The target is an unannotated protein from an Actinomycetes bacterium, possibly a single domain of it.

Target sequence: MTSQDTKISSDEFRRVCGHYVTGVGVVTAMVENSPIGFSINSFTSVSLDPLLVSFYAAHTSSTWAQMKHSEFFAVNILSESQHELISVFSKKGIDRFAGLDWEHSPVTGSPLLSNTSGWIDCRISQVQDIGDHHLIVGEVLGLHAVSDIAPLAYYRGKFVSLAS

Starting nanobody, numbered sequentially along the chain: QVQLQESGGGLVQAGGSLRLSCAASGSTISNNRMGWYRQAPGKQRELVAVITPRFIYLADSVKGRFTISRDNAKNTVYLQMDSLRPEDTAVYYCNALGGKDSAQNYWGQGTQVTVSS

In silico complex, binder last:
């Protein structure tokens, strides 16, 4: 077949979507008395009434497979100095919380990492299958932002800082 | 191992006040998430107030009427309950999470609060 290839590759899809700059977060929860978490760049605010947020987790996420049994989670909004946490929360077979400073969130008891730009304390409201991902919707039960800490951004496959 | 002992419950007239205490032993609670929950007959246990090293939470139903505080020297958490209403009638439980045993959840035995109309 000498015809054009009209099929969009996963690499091309990722490349184009990467032009849409995002923040970076770590979703955390307590499961069976242990803290767990994984990184995301898919966080979105959803609704003002009720207060809802969302993110996506791959169907293949072993961390989400554990976390879905929790009622609660927190979104930790990473600061510009925390890009190395992404590799920690992407590695398999390690204790991702070893050596990290964290405390329990006020409403849900979910892990809050230190030195973040802010956090959102949530109850799982809905979980839906969308393609090869789960859409997770959280009801906001508490939140906090740190005025003097700039967020981590993700742009075209690289971690960047915002210009002031 | 943390042990929690609540005190200060009792019978009170509507509009009155009570102060609940939760004395902790076995470990220092200064780094814990400390909470007060309540359970009325036939209802689910509900969160009332929380104090952590950095934050305080009060449920909407008690904001402006209840205050949570901690005295680390006495290893004790307090719930000051003012302007009490009959719907505040419940068993109140102290809860500790985190600290020395960061994942471990500890509960007291509860103290009855009864608000008469």
């Amino acid at each position: 077949m000498t015809s054009q290839d009209t099929k969009i590759s996963s690499d091309e899809f990722r490349r184009v979507c990467g032009h849409y700059v995002t923040g970076v977060g770590v979703v955390t929860a307590m499961v069976e008395n242990s803290p767990i978490g994984f990184s995301i760049n898919s966080f979105t605010s959803v609704s003002l009434d009720p207060l809802l947020v969302s993110f996506y987790a791959a169907h293949t996420s072993s961390t989400w497979a554990q976390m879905k049994h929790s009622e609660f989670f927190a979104v930790n909004i990473l600061s510009e100095s925390q890009h190395e946490l992404i590799s920690v929360f992407s590695k398999k077979g390690i204790d991702r919380f070893a050596g990290l400073d964290w405390e329990h969130s006020p409403v849900t008891g979910s892990p809050l990492l230190s030195n973040t730009s802010g956090w959102i304390d949530c109850r799982i409201s809905q979980v839906q299958d969308i393609g090869d991902h789960h859409l997770i919707v959280g009801e906001v039960l508490g939140l906090h932002a740190v005025s003097d800490i700039a967020p981590l951004a993700y742009y075209r496959g690289k971690f960047v800082s915002l210009a002031s | 191992q943390v042990q929690l002992q609540e005190s200060g419950g009792g019978l009170v007239q509507a509009g009155g006040s009570l102060r609940l205490s939760c004395a902790a032993s076995g470990s220092t609670i200064s780094n814990n998430r400390m909470g007060w929950y309540r359970q009325a007959p036939g209802k689910q246990r509900e969160l009332v107030a929380v104090i952590t090293p950095r934050f305080i939470y009060l449920a909407d139903s008690v904001k402006g009427r209840f205050t949570i505080s901690r005295d680390n020297a006495k290893n004790t958490v307090y719930l000051q309950m003012d302007s009490l209403r009959p719907e505040d009638t419940a068993v109140y439980y102290c809860n500790a999470l985190g600290g020395k045993d960061s994942a471990q959840n500890y509960w007291g035995q509860g103290t009855q609060v009864t608000v008469s109309s």

Every gain, loss and neutral effect described here, like every structure, is computed rather than measured.

Round 1 mutates the binder's CDR2 with Pro53→Arg and Phe55→Tyr. Pro53 only grazes target Glu103, while Phe55 rests against target Pro106, Leu112, Trp119 and His144. The predicted effect is positive, and this design becomes the baseline. Arg53 forms a salt bridge with target Asp101 and a backbone hydrogen bond with Glu103. Tyr55 keeps the ring's contacts, adds Glu103 and hydrogen-bonds to Trp119. Either the charge pairing or the added hydroxyl could explain the gain.

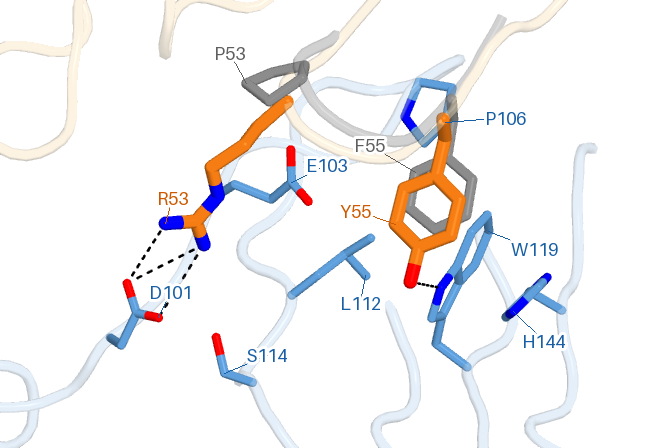
Phe55→Tyr and Pro53→Arg, with old side chains in gray, new ones in orange, and target residues including Asp101, Glu103 and Trp119 in blue. Each close-up shows one of several predicted models, with close polar atoms joined by dashes; the text counts only contacts that most of the models share.

Round 2 combines Val50→Gly, Thr52→Ile, Tyr55→Leu and Leu97→Pro. Val50 and Thr52 touch target Pro106, Thr52 hydrogen-bonds to target Glu103, Tyr55 covers the patch around target Trp119, and Leu97 meets target His104. The modelled interaction gets much weaker. No reliable binding pose emerges, perhaps because several packing contacts and a hydrogen bond are disturbed at once.

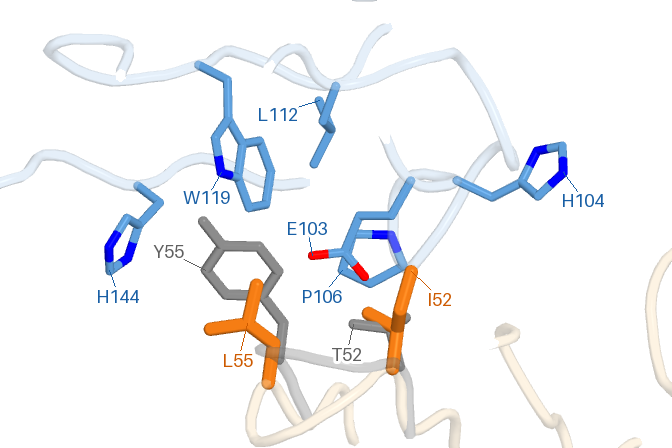
Tyr55→Leu and Thr52→Ile, overlaid on the baseline pose beside target Glu103, Pro106 and Trp119.

Round 3 makes Val50→Leu and Thr52→Leu, replacing two neighbors of target Pro106, the second also bonded to Glu103. The predicted effect is strongly negative, and the binder cannot be placed with confidence. Leucine lacks threonine's hydroxyl and may be too bulky at either site.

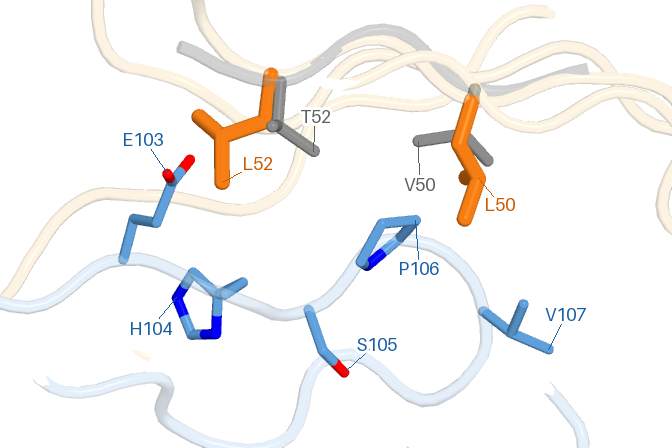
Thr52→Leu and Val50→Leu, overlaid on the baseline pose along target Glu103 to Val107.

Round 4 pairs Tyr57→Val with Ser102→Asn. Tyr57 lies against target Val107, and Ser102, in CDR3, brushes target His104. The modelled interaction gets weaker. Val57 contacts target Pro106 instead and Asn102 has no stable partner, although binder Arg54 gains a backbone hydrogen bond to target Glu103. Losing the aromatic cover over Val107 is a plausible cost.

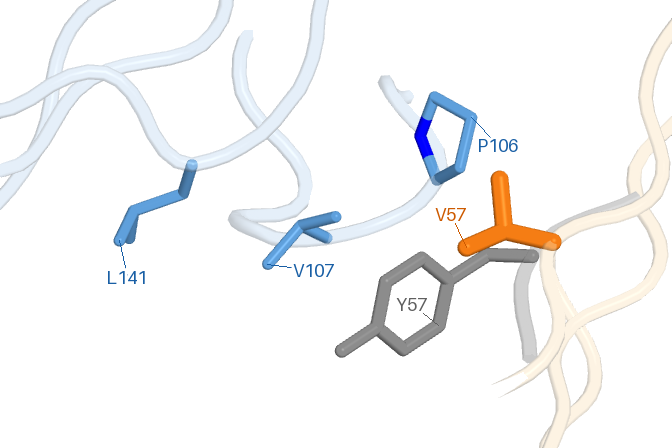
Tyr57→Val with target Pro106, Val107 and Leu141.

Round 5 introduces Arg33→Lys and Tyr55→Pro. Arg33, in CDR1, lies against target His104 and hydrogen-bonds to the backbone of Ser105, Pro106 and Val107, while Tyr55 bonds to target Trp119. A large negative effect is predicted, with no dependable pose. Lysine keeps the charge but probably cannot reproduce arginine's spread of hydrogen bonds, and proline removes the aromatic ring while constraining the backbone.

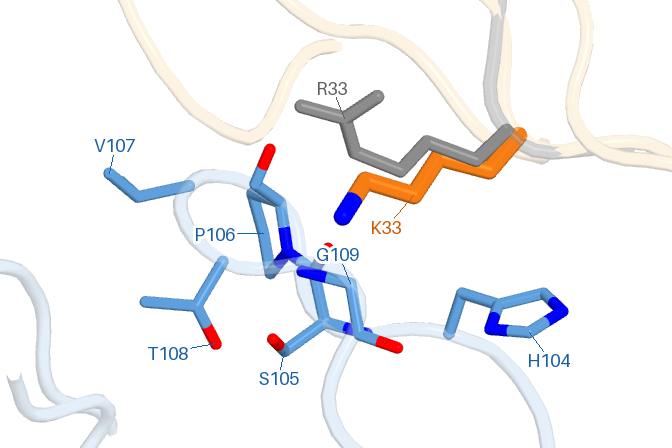
Arg33→Lys, overlaid on the baseline pose next to target His104 to Gly109.

Round 6 brings Arg54→Lys, Tyr55→Met, Leu97→Tyr and Gly98→Ser. Arg54 forms a salt bridge with target Glu103, which Tyr55 also touches. Leu97 and Gly98 engage target His104 through packing and a backbone hydrogen bond, respectively. The modelled interaction becomes far weaker. The binder's position is uncertain, so contacts cannot single out a cause.

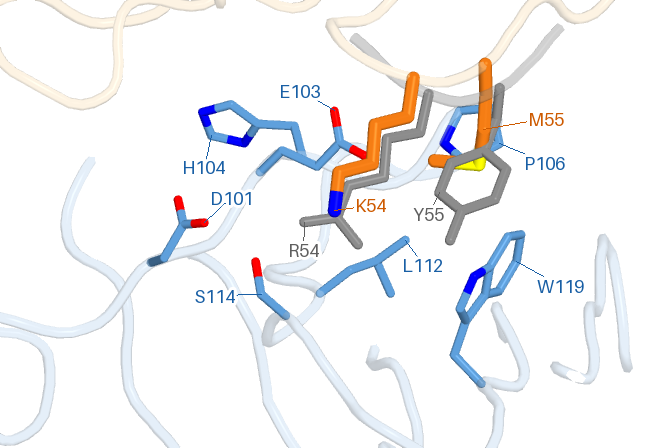
Tyr55→Met and Arg54→Lys near target Glu103, Pro106 and Trp119.

In round 7, Arg33→His and Arg53→Pro replace the arginines that hold the target's Ser105–Val107 backbone and its Asp101, respectively. The predicted effect is strongly negative. His33 touches target His104 and Pro106 and bonds to the backbone of Ser105 and Pro106, but no longer to Val107. Pro53 merely leans on target Glu103. The lost polar links at both positions likely contribute.

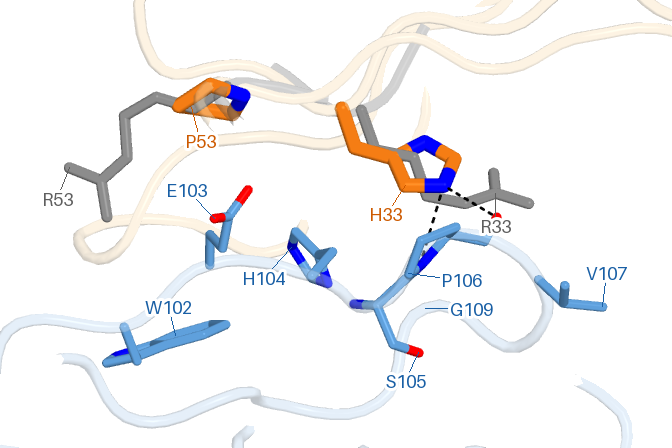
Arg33→His and Arg53→Pro along target Trp102 to Val107.

Round 8 applies Arg33→Gly and Gly98→Lys to two residues that contact target His104, the first also bonding to the backbone beyond it. The result is a much weaker modelled interaction, without a well-defined pose. Glycine cannot supply arginine's side-chain hydrogen bonds, and lysine may crowd the close approach at position 98.

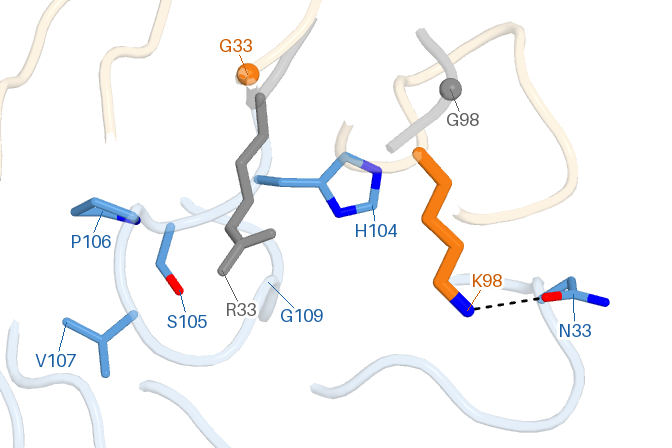
Arg33→Gly and Gly98→Lys with target Asn33 and His104 to Val107.

Round 9 tests Thr52→Ile, Tyr57→Asn, Leu97→Phe and Gly98→Thr. On the target, Thr52 contacts Glu103 and Pro106, Tyr57 contacts Val107, and the other two meet His104. The predicted effect is large and negative. No trustworthy pose results, so the missing Thr52 hydroxyl is only one candidate cause among several.

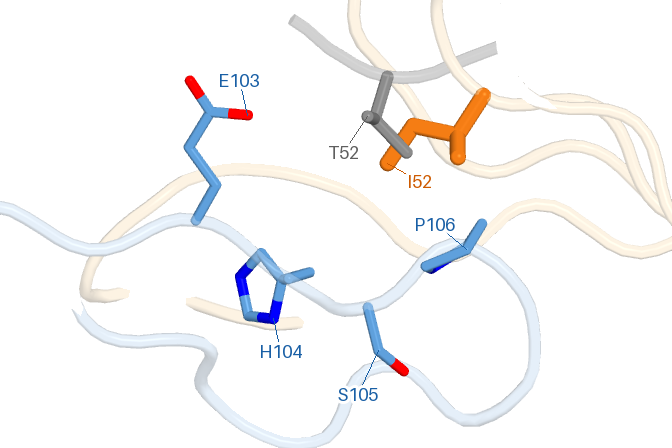
Thr52→Ile beside target Glu103 to Pro106.

Round 10 joins Ile56→Leu in CDR2 to Lys100→Gly, Ala103→Pro and Gln104→Ser in CDR3. Lys100 bonds to the backbone of target Leu100 and lies against Trp102, Ala103 touches target Asn33, and the other two make no lasting contact. The modelled interaction gets stronger, and all four mutations enter the baseline. Pro103 now rests on target Trp102, which Gly100 only skims, and binder Asp101 gains a hydrogen bond to the backbone of target Gly99. Leu56 and Ser104 remain without stable partners. Glycine's flexibility and proline's rigid ring may reshape CDR3 to fit the tryptophan, though no single mutation can be credited.

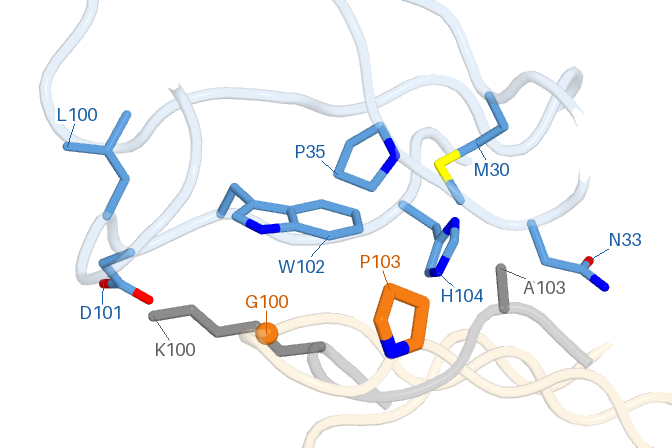
Ala103→Pro and Lys100→Gly near target Asn33, Leu100 and Trp102.

Round 11 makes Arg53→Asn and Leu97→Phe, changing the partners of target Asp101 and His104, respectively. Against the new baseline, the predicted effect is strongly negative. Asn53 keeps the backbone bond to target Glu103 but loses the salt bridge, and Phe97 still touches target His104. The pose shifts, and binder Gly98, Asp101 and Pro103 lose their hydrogen bonds or packing. The larger ring may displace CDR3, compounding the loss of charge.

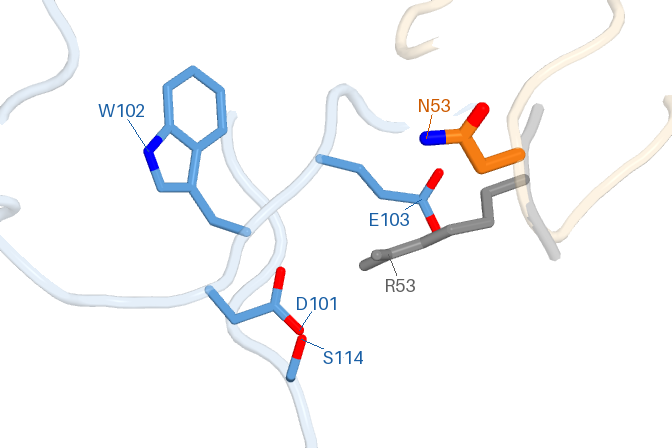
Arg53→Asn with target Asp101, Trp102, Glu103 and Ser114.

Round 12 comprises Arg33→Val, Gly98→His, Gly100→Leu and Pro103→Ile. Arg33 and Gly98 hold the target segment beginning at His104, while Pro103 and, marginally, Gly100 touch target Trp102. The modelled interaction weakens sharply, leaving the pose unresolved. Valine cannot make arginine's side-chain bonds, and bulkier residues may distort CDR3.

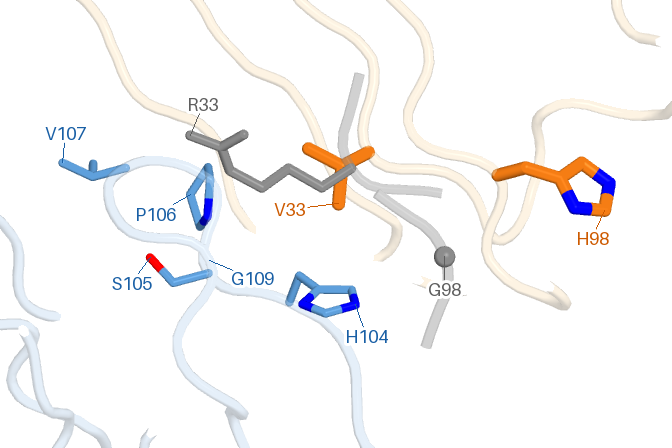
Arg33→Val and Gly98→His beside target His104 to Val107.

Round 13 introduces Arg53→Lys, Tyr55→Met, Tyr57→Thr and Gly100→Ser. The old residues meet the target at Asp101, the Trp119 patch, Val107 and, faintly, Trp102, respectively. The predicted effect is strongly negative, with no convincing placement. Removing both aromatic rings plausibly costs much of the nonpolar packing.

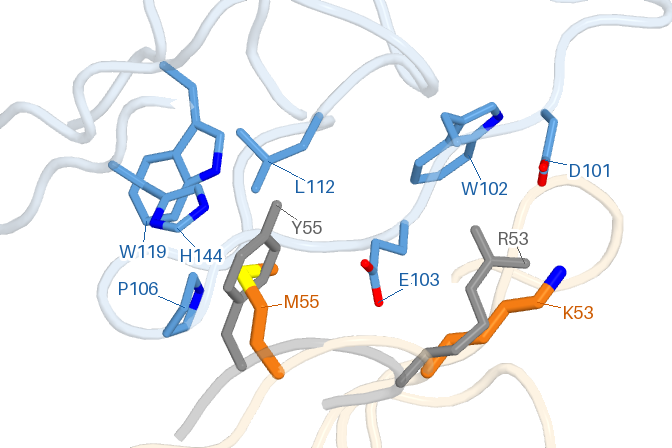
Tyr55→Met and Arg53→Lys near target Asp101, Glu103 and Trp119.

In round 14, Thr52→Val and Arg54→His alter the residues that hold target Glu103 by a hydrogen bond and a salt bridge. The modelled interaction gets much weaker, and no clear pose is found. Valine resembles threonine in shape but lacks its hydroxyl, and histidine is mostly uncharged, so the glutamate probably loses both polar links.

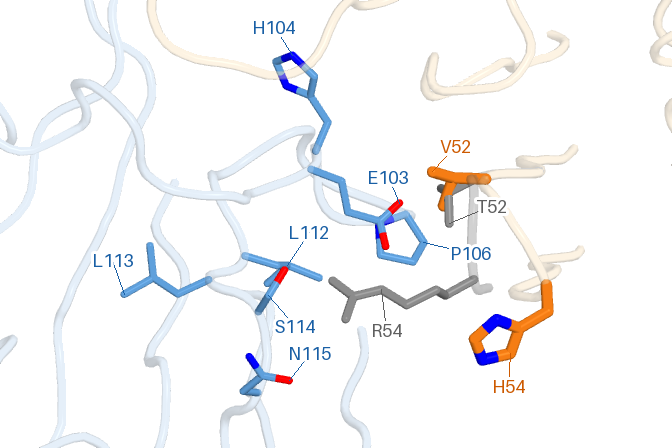
Thr52→Val and Arg54→His, overlaid on the baseline pose near target Glu103, Pro106 and Ser114.

Round 15 combines Thr52→Leu, Tyr55→Phe, Tyr57→His and Asn105→Thr. Thr52 and Tyr55 hydrogen-bond to target Glu103 and Trp119, respectively, Tyr57 covers target Val107, and Asn105 grazes target Asn33. A large negative effect is predicted, and the binding geometry is uncertain. Phe55 packs against the target in the starting design, so the other mutations seem likelier causes.

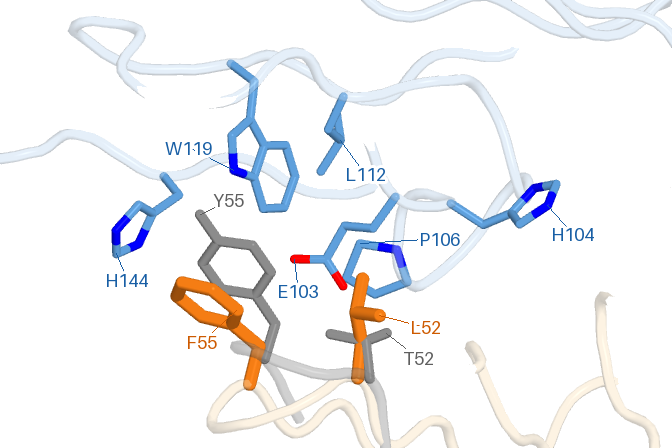
Tyr55→Phe and Thr52→Leu, overlaid on the baseline pose with target Glu103, Pro106 and Trp119.

Round 16 pairs Gly99→Arg with Asp101→Ser. Binder Gly99 lightly touches target Trp102 and His104, and binder Asp101 bonds to the backbone of target Gly99. The predicted effect is about neutral, and the baseline stays. Arg99 forms a salt bridge with target Asp101, lies against Trp102 and bonds to its backbone, while binder Thr52 gains contact with target Pro106. However, Ser101 has no stable partner and binder Pro103 leaves target Trp102, so gains and losses appear to cancel.

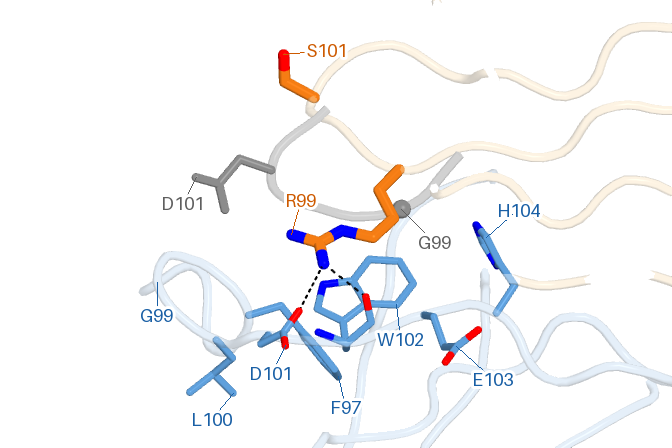
Gly99→Arg and Asp101→Ser along target Gly99 to His104.

The best design is that of round 10, which carries Pro53→Arg, Phe55→Tyr, Ile56→Leu, Lys100→Gly, Ala103→Pro and Gln104→Ser. Its modelled interaction is far stronger than that of the starting design, and its interface is predicted with confidence.

Final sequence: QVQLQESGGGLVQAGGSLRLSCAASGSTISNNRMGWYRQAPGKQRELVAVITRRYLYLADSVKGRFTISRDNAKNTVYLQMDSLRPEDTAVYYCNALGGGDSPSNYWGQGTQVTVSS

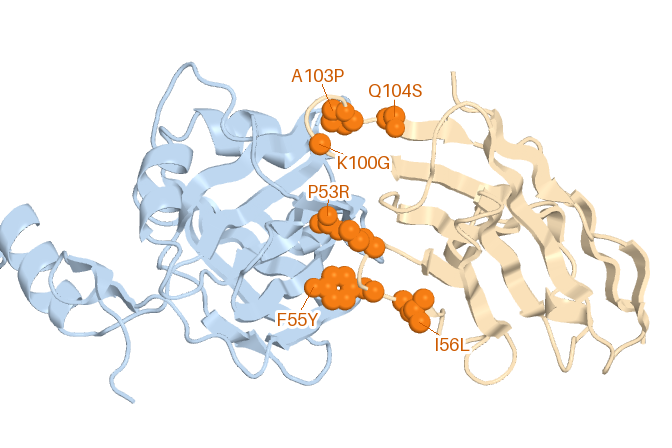
The whole final complex, with the target in pale blue, the binder in pale orange and side chains that differ from the start as orange spheres.

The predictions favor a binder that follows the target from Gly99 to Val107 and covers the adjoining Trp119 patch. Because every round changes several residues, individual preferences are inferences. The target's acidic Asp101 and Glu103 suit arginines at binder positions 53 and 54, with a small hydroxyl-bearing threonine at 52. The target's Ser105–Val107 backbone suits the multiple hydrogen-bond donors of binder Arg33.

For packing, the predictions favor binder Tyr55 against target Pro106, Leu112, Trp119 and His144, a compact Val50 against target Pro106, and Tyr57 with framework Leu47 against target Val107. In CDR3 they favor Leu97 and Gly98 beside target His104, and a loop that sets Pro103 on target Trp102 and binder Asp101 by the backbone of target Gly99, although an alternative using Arg99 does about as well. They disfavor designs that replace Arg33, make position 52 nonpolar, remove the charge at 53 or 54, give up the rings at 55 or 57, or add bulk at 97 or 98.